# Designing a minibinder against a bacterial DUF721 domain

The binder covers the N-terminal end of a bacterial DUF721 domain-containing protein: a short loop, then a helical surface rich in leucine and valine, with aromatic and charged side chains among them. The binder is a helical miniprotein of 66 residues.

Target sequence: MAKSLGDVLQELLHQYGLAQRVKEFEAMNLWPEVVGEQVAKVSAACDVRDGCLYVEVTNSVWRNELYYMKPEIIAKINRKIGQNLIHDILLV

Starting binder: SFAEELEYHLTPVVLELMEYAEAHRGELYTDDEILDIVRGAVRRNVVGYPRVADRIVEIFEEVLAQ

The two are predicted to dock like this:
């Protein structure tokens, strides 16, 4: 019987409790797109924990700029994911 | 633990398959076709962990059997 791969994947995510972790990885993968090439060269999303996206930033000037951009970045990430997954960004 | 190792490797496999499914939205597959797609993703993402790779394919077999 023919099946949709997407439906099979959704059933697997439900049975093994992976839906949240997959969304967290999607959030991390969106970082370069949301912040742009210039910022992506000096930063990297490294984990999501308790709704906090951890981002390593190697440049102190950009760390300061990103601090003020947090609300906009959070809104963009959550909109692309389709849910309010991220509520803070921690610049490390 | 094996359970933690399984989750670590299963997540990248699932992410690749979700990208594949999105790129091929609307396509329908037999169980055997799905398993072939899964085996490909497992080979690409689970290198050097044959017990984990086998268990991941088995998980998909179990989901398909439902």
């Amino acid at each position: 019987m023919a099946k949709s791969l997407g439906d099979v994947l959704q059933e697997l995510l439900h049975q093994y409790g992976l839906a949240q972790r997959v969304k967290e990885f999607e959030a991390m993968n969106l970082w370069p797109e949301v912040v742009g090439e210039q910022v992506a060269k000096v930063s990297a999303a490294c984990d999501v924990r308790d709704g906090c996206l951890y981002v390593e930033v190697t440049n102190s000037v950009w760390r300061n700029e990103l601090y003020y951009m947090k609300p906009e970045i959070i809104a963009k990430i959550n909109r692309k994911i389709g849910q309010n997954l991220i509520h803070d960004i921690l610049l490390v | 633990s094996f359970a933690e190792e399984l989750e670590y490797h299963l997540t990248p496999v699932v992410l690749e398959l979700m990208e594949y499914a999105e790129a091929h939205r609307g396509e329908l597959y037999t169980d055997d076709e799905i398993l072939d797609i899964v085996r490909g993703a497992v080979r690409r993402n689970v290198v050097g962990y044959p017990r984990v790779a086998d268990r991941i394919v088995e998980i998909f077999e179990e989901v398909l059997a439902q």

All structures and outcomes here come from computational predictions of the interface, and none is measured. Each variant is built on and compared with the parent, meaning the best design so far. Mutations always refer to the binder.

## 1. L10A/L15K/L64I

Binder Leu10 rests against target Leu18, and binder Leu15 against target Val22 and Phe25. Binder Leu64 touches target Val8 and makes a backbone hydrogen bond to target Lys3.

Against the parent, this variant likely loses on binding by a wide margin. No reliable bound arrangement emerges, so there are no new contacts to inspect. Shrinking one leucine and putting a charge in place of another plausibly undermines the hydrophobic face, but the three effects cannot be separated.

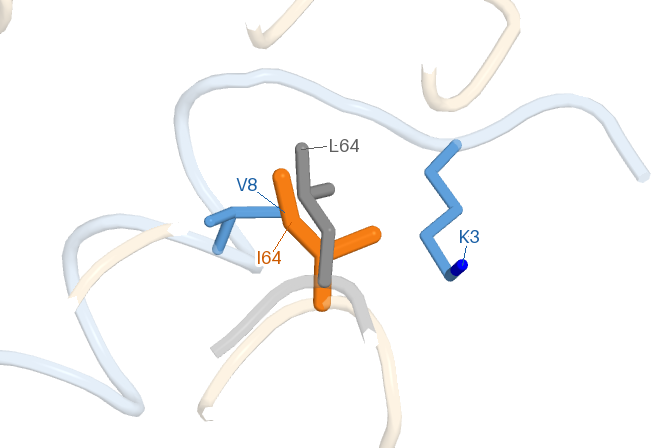
L64I is shown with target Lys3 and Val8, with the old side chain in gray, the new one in orange and target residues in blue. The close-ups each come from a single predicted structure, whose polar contacts are dashed; the text goes by what most predictions agree on, which may be fewer bonds.

## 2. L17T/Y29I/L64I

Binder Leu17 contacts target Leu9. Binder Tyr29 lies against target Leu5 and forms a backbone-to-backbone hydrogen bond with target Lys3, while binder Leu64 again starts beside target Lys3 and Val8.

The variant's predicted affinity is lower than the parent's. Thr17 and Ile64 keep the hydrophobic contacts, but Ile29 only grazes the target, and both hydrogen bonds to target Lys3 disappear. Although these bonds use the backbone, the β-branched replacements may shift the chain enough to break them.

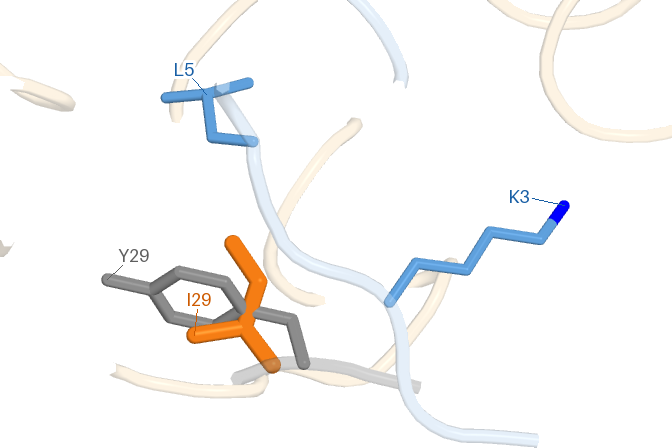
Y29I is shown with target Lys3 and Leu5.

## 3. D31S/I59V/F60Y

Binder Asp31 forms a salt bridge with target Lys3. In helix 3, binder Ile59 meets target Leu12 and Tyr16, and binder Phe60 covers target Val8, Leu9 and Leu12.

These mutations make for a worse binder in the prediction. Ser31 loses the salt bridge and merely brushes target Met1. Val59 keeps its partners, while Tyr60 loses target Val8. The missing charge pair is a reasonable suspect, though it is not tested alone.

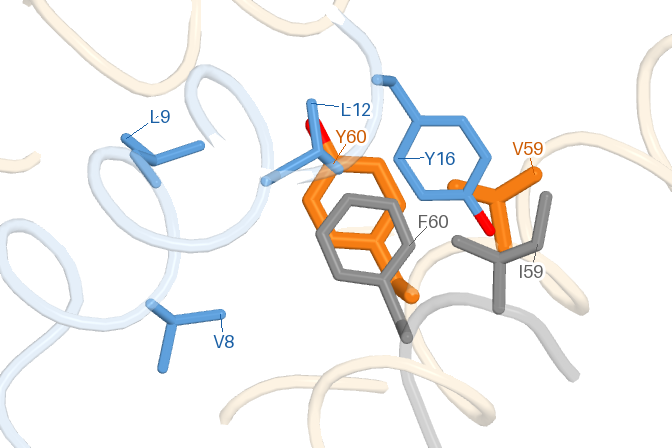
F60Y and I59V are shown with target Val8, Leu9, Leu12 and Tyr16.

## 4. M18Q

Binder Met18, in helix 1, sits against target Leu9 and Val22.

With M18Q, the modelled complex stays about as strong as before, and the parent is kept. Gln18 has only glancing contact with target Leu9, Leu13, Val22 and Glu26. Binder Val14 picks up target Val22, while binder Leu15 loses target Phe25. Position 18 seems peripheral enough to accept a polar side chain of similar length.

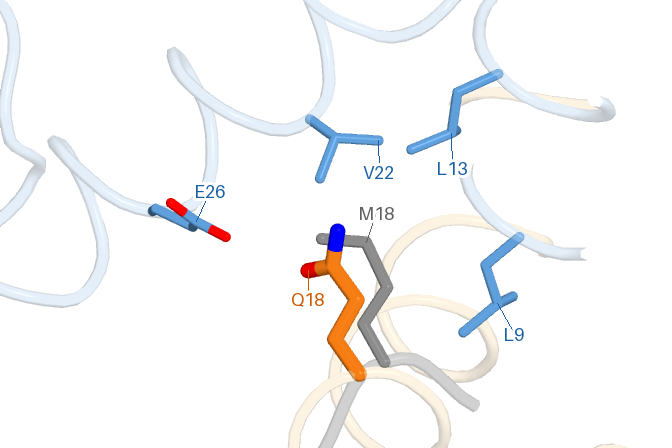
M18Q is shown with target Leu9, Leu13, Val22 and Glu26.

## 5. F60L/L64A/Q66L

All three sites lie toward the binder's C-terminus. Its Phe60 covers target Val8, Leu9 and Leu12, its Leu64 meets target Lys3 and Val8, and its Gln66 hydrogen-bonds to target Gln15.

The predicted interaction suffers badly, and the binder cannot be placed with confidence. Two hydrophobic side chains get smaller and a hydrogen-bonding amide is removed, which together may leave helix 3 too little grip.

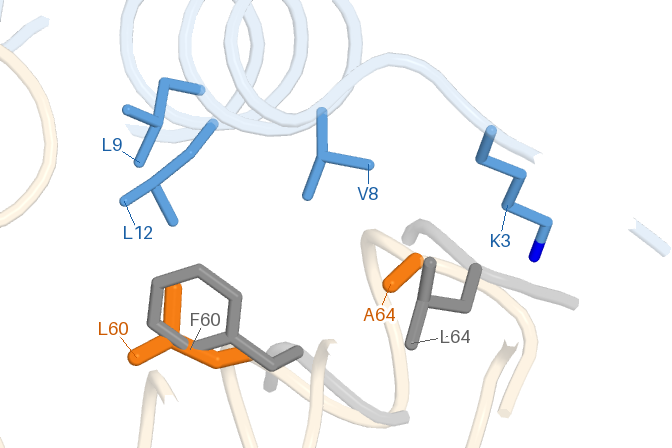
F60L and L64A are shown with target Lys3, Val8, Leu9 and Leu12.

## 6. L28W/F60W/V63M

Binder Leu28 lies along target Ala2, Lys3 and Ser4. Binder Phe60 sits on the target's Val8, Leu9 and Leu12 patch, with binder Val63 nearby against target Glu11 and Leu12.

Predicted recognition of the target is poorer than in the parent. Trp60 keeps the patch and Met63 adds target Val8, but Trp28 loses target Ser4. Binder Met18 and Ile59 also lose contacts, and binder Gln66 gives up its hydrogen bond. The extra bulk may be pushing neighbors out of position.

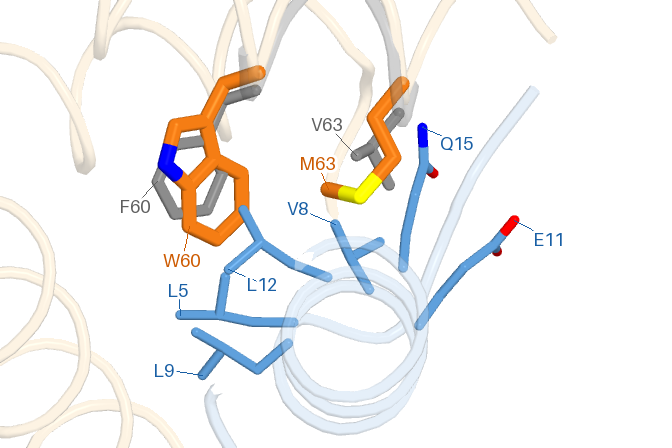
F60W and V63M are shown with target Leu5, Val8, Leu9, Glu11, Leu12 and Gln15.

## 7. F60E/E62A/Q66W

Besides Phe60 on its hydrophobic patch, this variant changes binder Glu62, which lightly touches target Tyr16, and binder Gln66, the partner of target Gln15.

It likely loses heavily to the parent on binding, with no trustworthy model of the complex. Burying a carboxylate against valine and leucines is costly, so F60E is the natural suspect, although the other mutations may contribute.

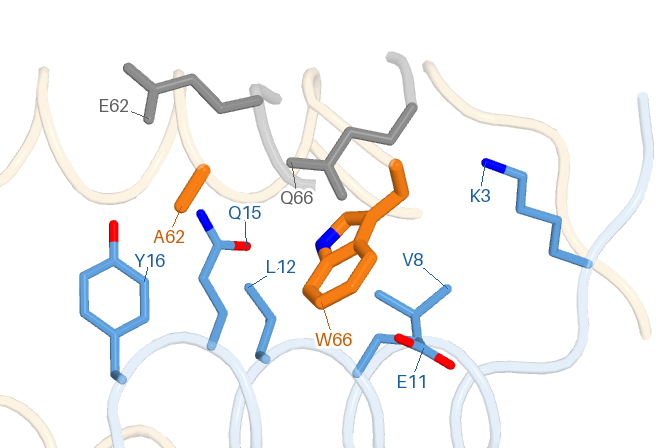
Q66W and E62A are shown with target Lys3, Val8, Glu11, Leu12, Gln15 and Tyr16.

## 8. R55I/I59R/F60W

Binder Arg55 just reaches target Tyr16. Binder Ile59 bridges target Leu12 and Tyr16, next to the patch under binder Phe60.

Computed affinity comes out lower than the parent's. Ile55 makes no lasting target contact, and Arg59 keeps target Tyr16 but loses target Leu12. Trp60 retains the phenylalanine's partners. Arginine is probably a poor cover for a leucine, though tryptophan at 60 has now appeared in two losing variants and could share the blame.

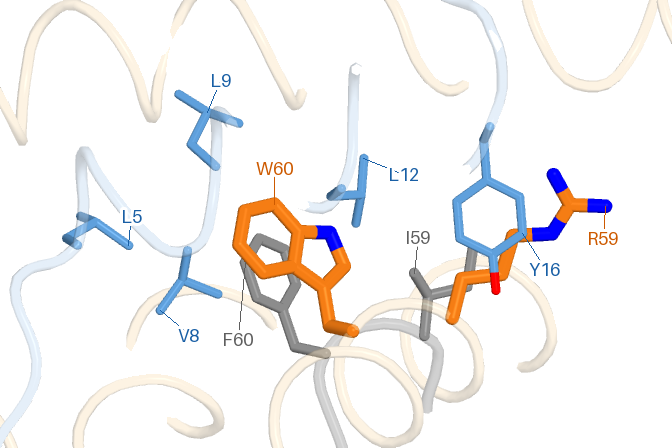
F60W and I59R are shown with target Leu5, Val8, Leu9, Leu12 and Tyr16.

## 9. E7Q/T11I/M18Q

In helix 1, binder Glu7 touches target Leu18, binder Thr11 touches target Phe25, and binder Met18 meets target Leu9 and Val22.

This combination makes for a much better predicted binder and becomes the parent. Ile11 reaches target Leu18, Arg21, Val22 and Phe25, and binder Tyr8 now meets target Phe25 too. Gln7 stays on target Leu18, while Gln18 again makes only light contact.

M18Q was neutral alone, which points toward the other two mutations. Isoleucine replaces threonine's hydroxyl with a larger nonpolar group in a hydrophobic spot, and glutamine removes a charge beside a leucine. Both make chemical sense, but neither is isolated.

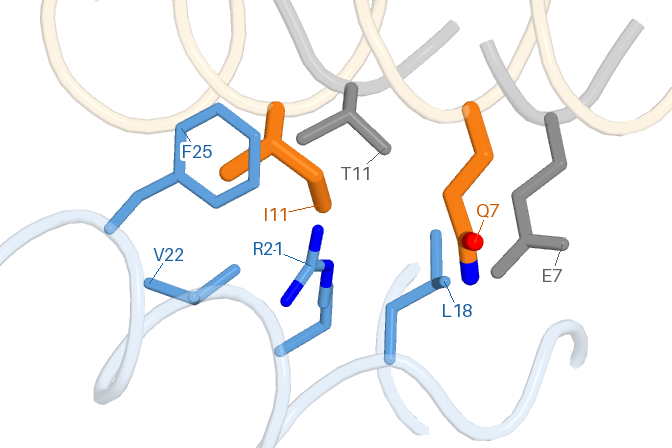
T11I and E7Q are shown with target Leu18, Arg21, Val22 and Phe25.

## 10. E27D

Binder Glu27 is a loop residue that skims target Lys3 and Ser4.

The modelled complex is essentially unchanged in strength, so the mutation is not kept. Asp27 skims the same residues, although binder Tyr8 slips off target Phe25. Shortening a side chain while keeping its charge probably matters little this far out.

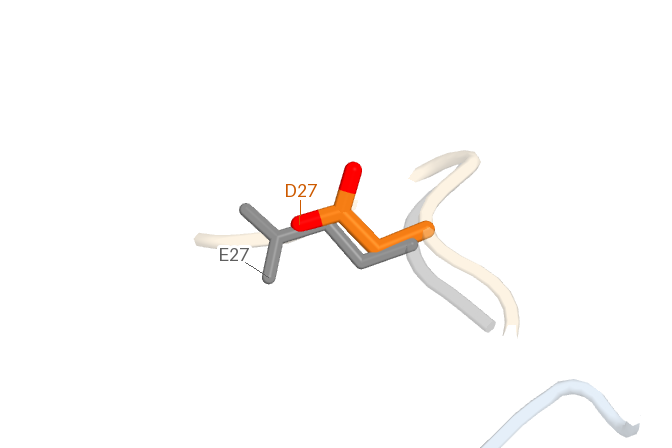
E27D is shown, with no target residue close enough to be drawn.

## 11. P12L

Binder Pro12 sits within helix 1 and contacts target Phe25.

The predicted interaction benefits, and P12L is carried forward into the parent. The binder's new Leu12 has no steady target contact of its own. Instead, binder Val14 gains target Leu9 and Leu13, and binder Leu10 gains target Leu12. Binder Ile11 loses target Leu18, and a hydrogen bond from binder Glu62 to target Tyr16 disappears.

The benefit therefore looks indirect. Proline lacks the amide hydrogen that a helix needs, so replacing it may let helix 1 settle more closely against the target.

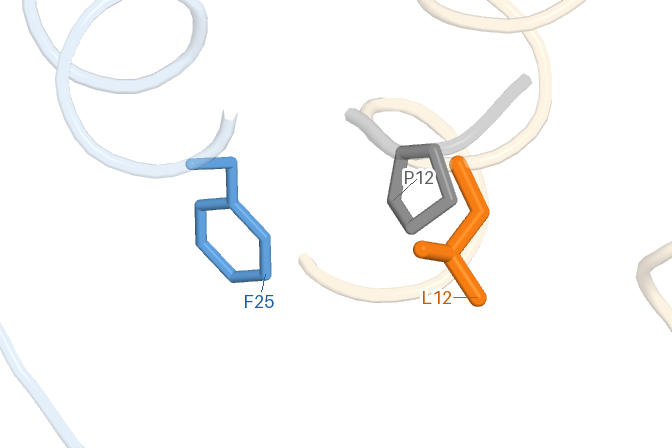
P12L is shown with target Phe25.

## 12. V14P

Binder Val14 now nestles against target Leu9 and Leu13.

Predicted recognition is far poorer than in the parent. Pro14 keeps only target Leu13. Farther along the helix, binder Gln7 loses target Leu18 and binder Leu10 loses target Leu12. Proline probably distorts helix 1, which would explain losses well beyond the mutated site.

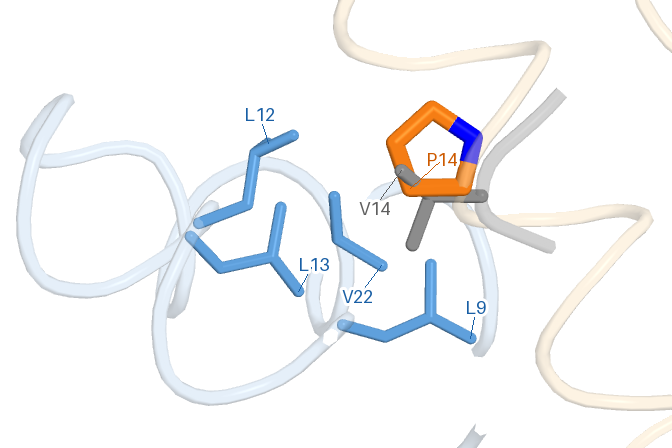
V14P is shown with target Leu9, Leu12, Leu13 and Val22.

## 13. I34L

Binder Ile34, in helix 2, is in marginal contact with target Lys3, Leu5 and Val8.

I34L likely ties with the parent on binding and is left behind. Leu34 and binder Leu17 both settle against target Leu5, and binder Leu12 reaches target Phe25. These added contacts do not explain the tie, and are a reminder that touching more need not help.

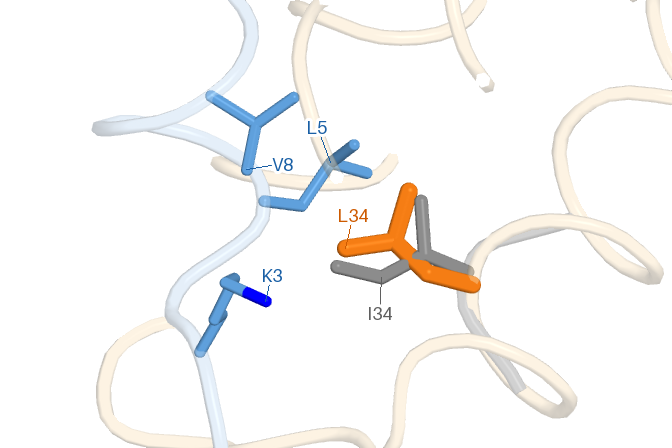
I34L is shown with target Lys3, Leu5 and Val8.

## 14. Q7I/V14F/L28S

Binder Gln7 contacts target Leu18, binder Val14 contacts target Leu9 and Leu13, and binder Leu28 lines target Ala2, Lys3 and Ser4.

This variant's expected affinity is lower than the parent's. Ile7 keeps its partner, and Phe14 extends to target Leu12 and Val22, but binder Leu10 and Ile59 both lose target Leu12. Ser28 hardly engages the target's loop. The ring may crowd its neighbors, the serine may be too small, or both.

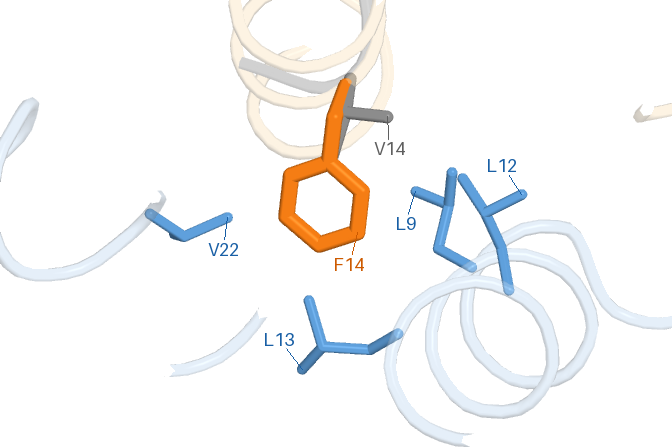
V14F is shown with target Leu9, Leu12, Leu13 and Val22.

## 15. F60Y

In the current parent, binder Phe60 contacts target Leu9 and Leu12.

F60Y leaves predicted binding about the same, and phenylalanine stays. Tyr60 holds both leucines, although binder Val14 loses target Leu9. The site apparently accepts a hydroxyl as long as the ring remains. That suggests D31S or I59V drove the loss in variant 3, with the caveat that the parent has since changed.

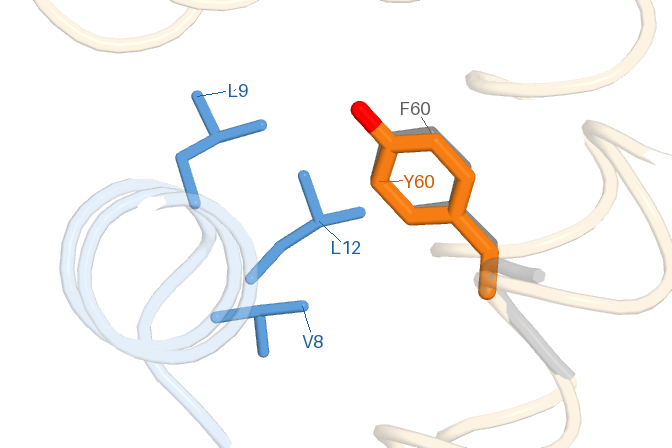
F60Y is shown with target Val8, Leu9 and Leu12.

## 16. I11F/L15Y/F60N

Binder Ile11 contacts target Arg21, Val22 and Phe25, and binder Leu15 contacts target Val22 and Glu26. Binder Phe60 covers target Leu9 and Leu12.

The modelled complex weakens sharply. Phe11 keeps the same partners, but Tyr15 only brushes target Val22, Glu26 and Asn29, and Asn60 scarcely reaches target Leu12. Binder Tyr8 and Val14 lose target Phe25 and Leu9, respectively. Poorer hydrophobic packing on both helices is the likely cause.

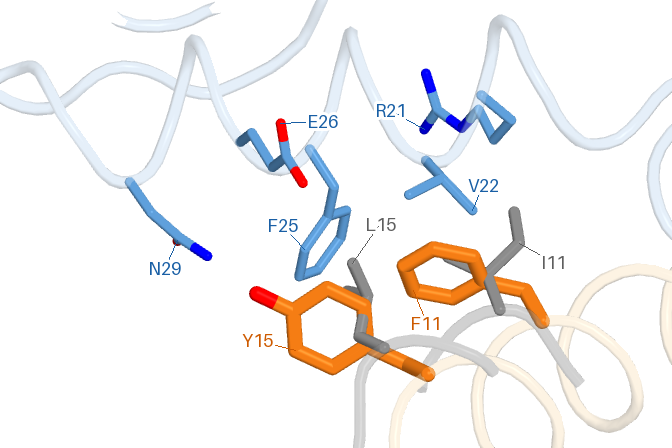
I11F and L15Y are shown with target Arg21, Val22, Phe25, Glu26 and Asn29.

## What this target wants from a binder

The best design is variant 11, which carries E7Q/T11I/P12L/M18Q. It is predicted to bind far better than the start, with a confidently modelled interface.

Final binder: SFAEELQYHLILVVLELQEYAEAHRGELYTDDEILDIVRGAVRRNVVGYPRVADRIVEIFEEVLAQ

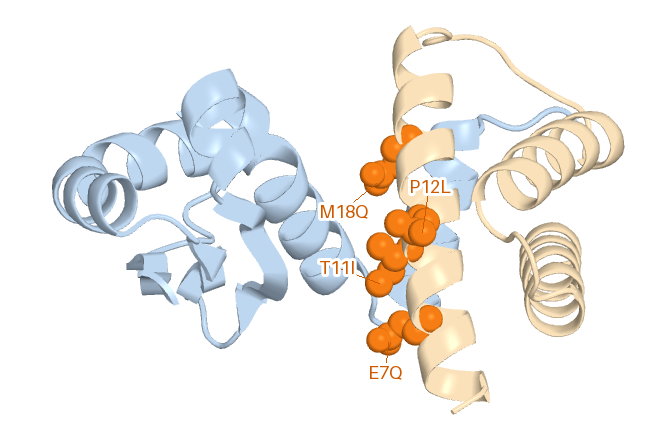
The final complex is shown with the target in pale blue, the binder in pale orange and the side chains that differ from the start as orange spheres.

The predictions favor a proline-free helix 1 with aliphatic side chains at binder positions 10, 11, 14, 15 and 17. These cover the target's leucines, Val22 and Phe25. Isoleucine at 11 with glutamine at 7 belongs to the largest gain, and position 18 tolerates glutamine.

On helix 3, they favor phenylalanine or tyrosine at binder position 60, flanked by Ile59, Val63 and Leu64, over target Val8, Leu9, Leu12 and Tyr16. The best model also keeps its polar anchors: binder Tyr29, Asp31 and Leu64 hold target Lys3, and binder Gln66 pairs with target Gln15. Binder Leu28 lines the target's N-terminal loop.

The clearest thing to avoid is proline at binder position 12 or 14. Charged or small polar residues on the hydrophobic face, and bulkier rings at 11, 14, 15, 28 or 60, also accompany weaker predicted binding, though those warnings rest on combined mutations.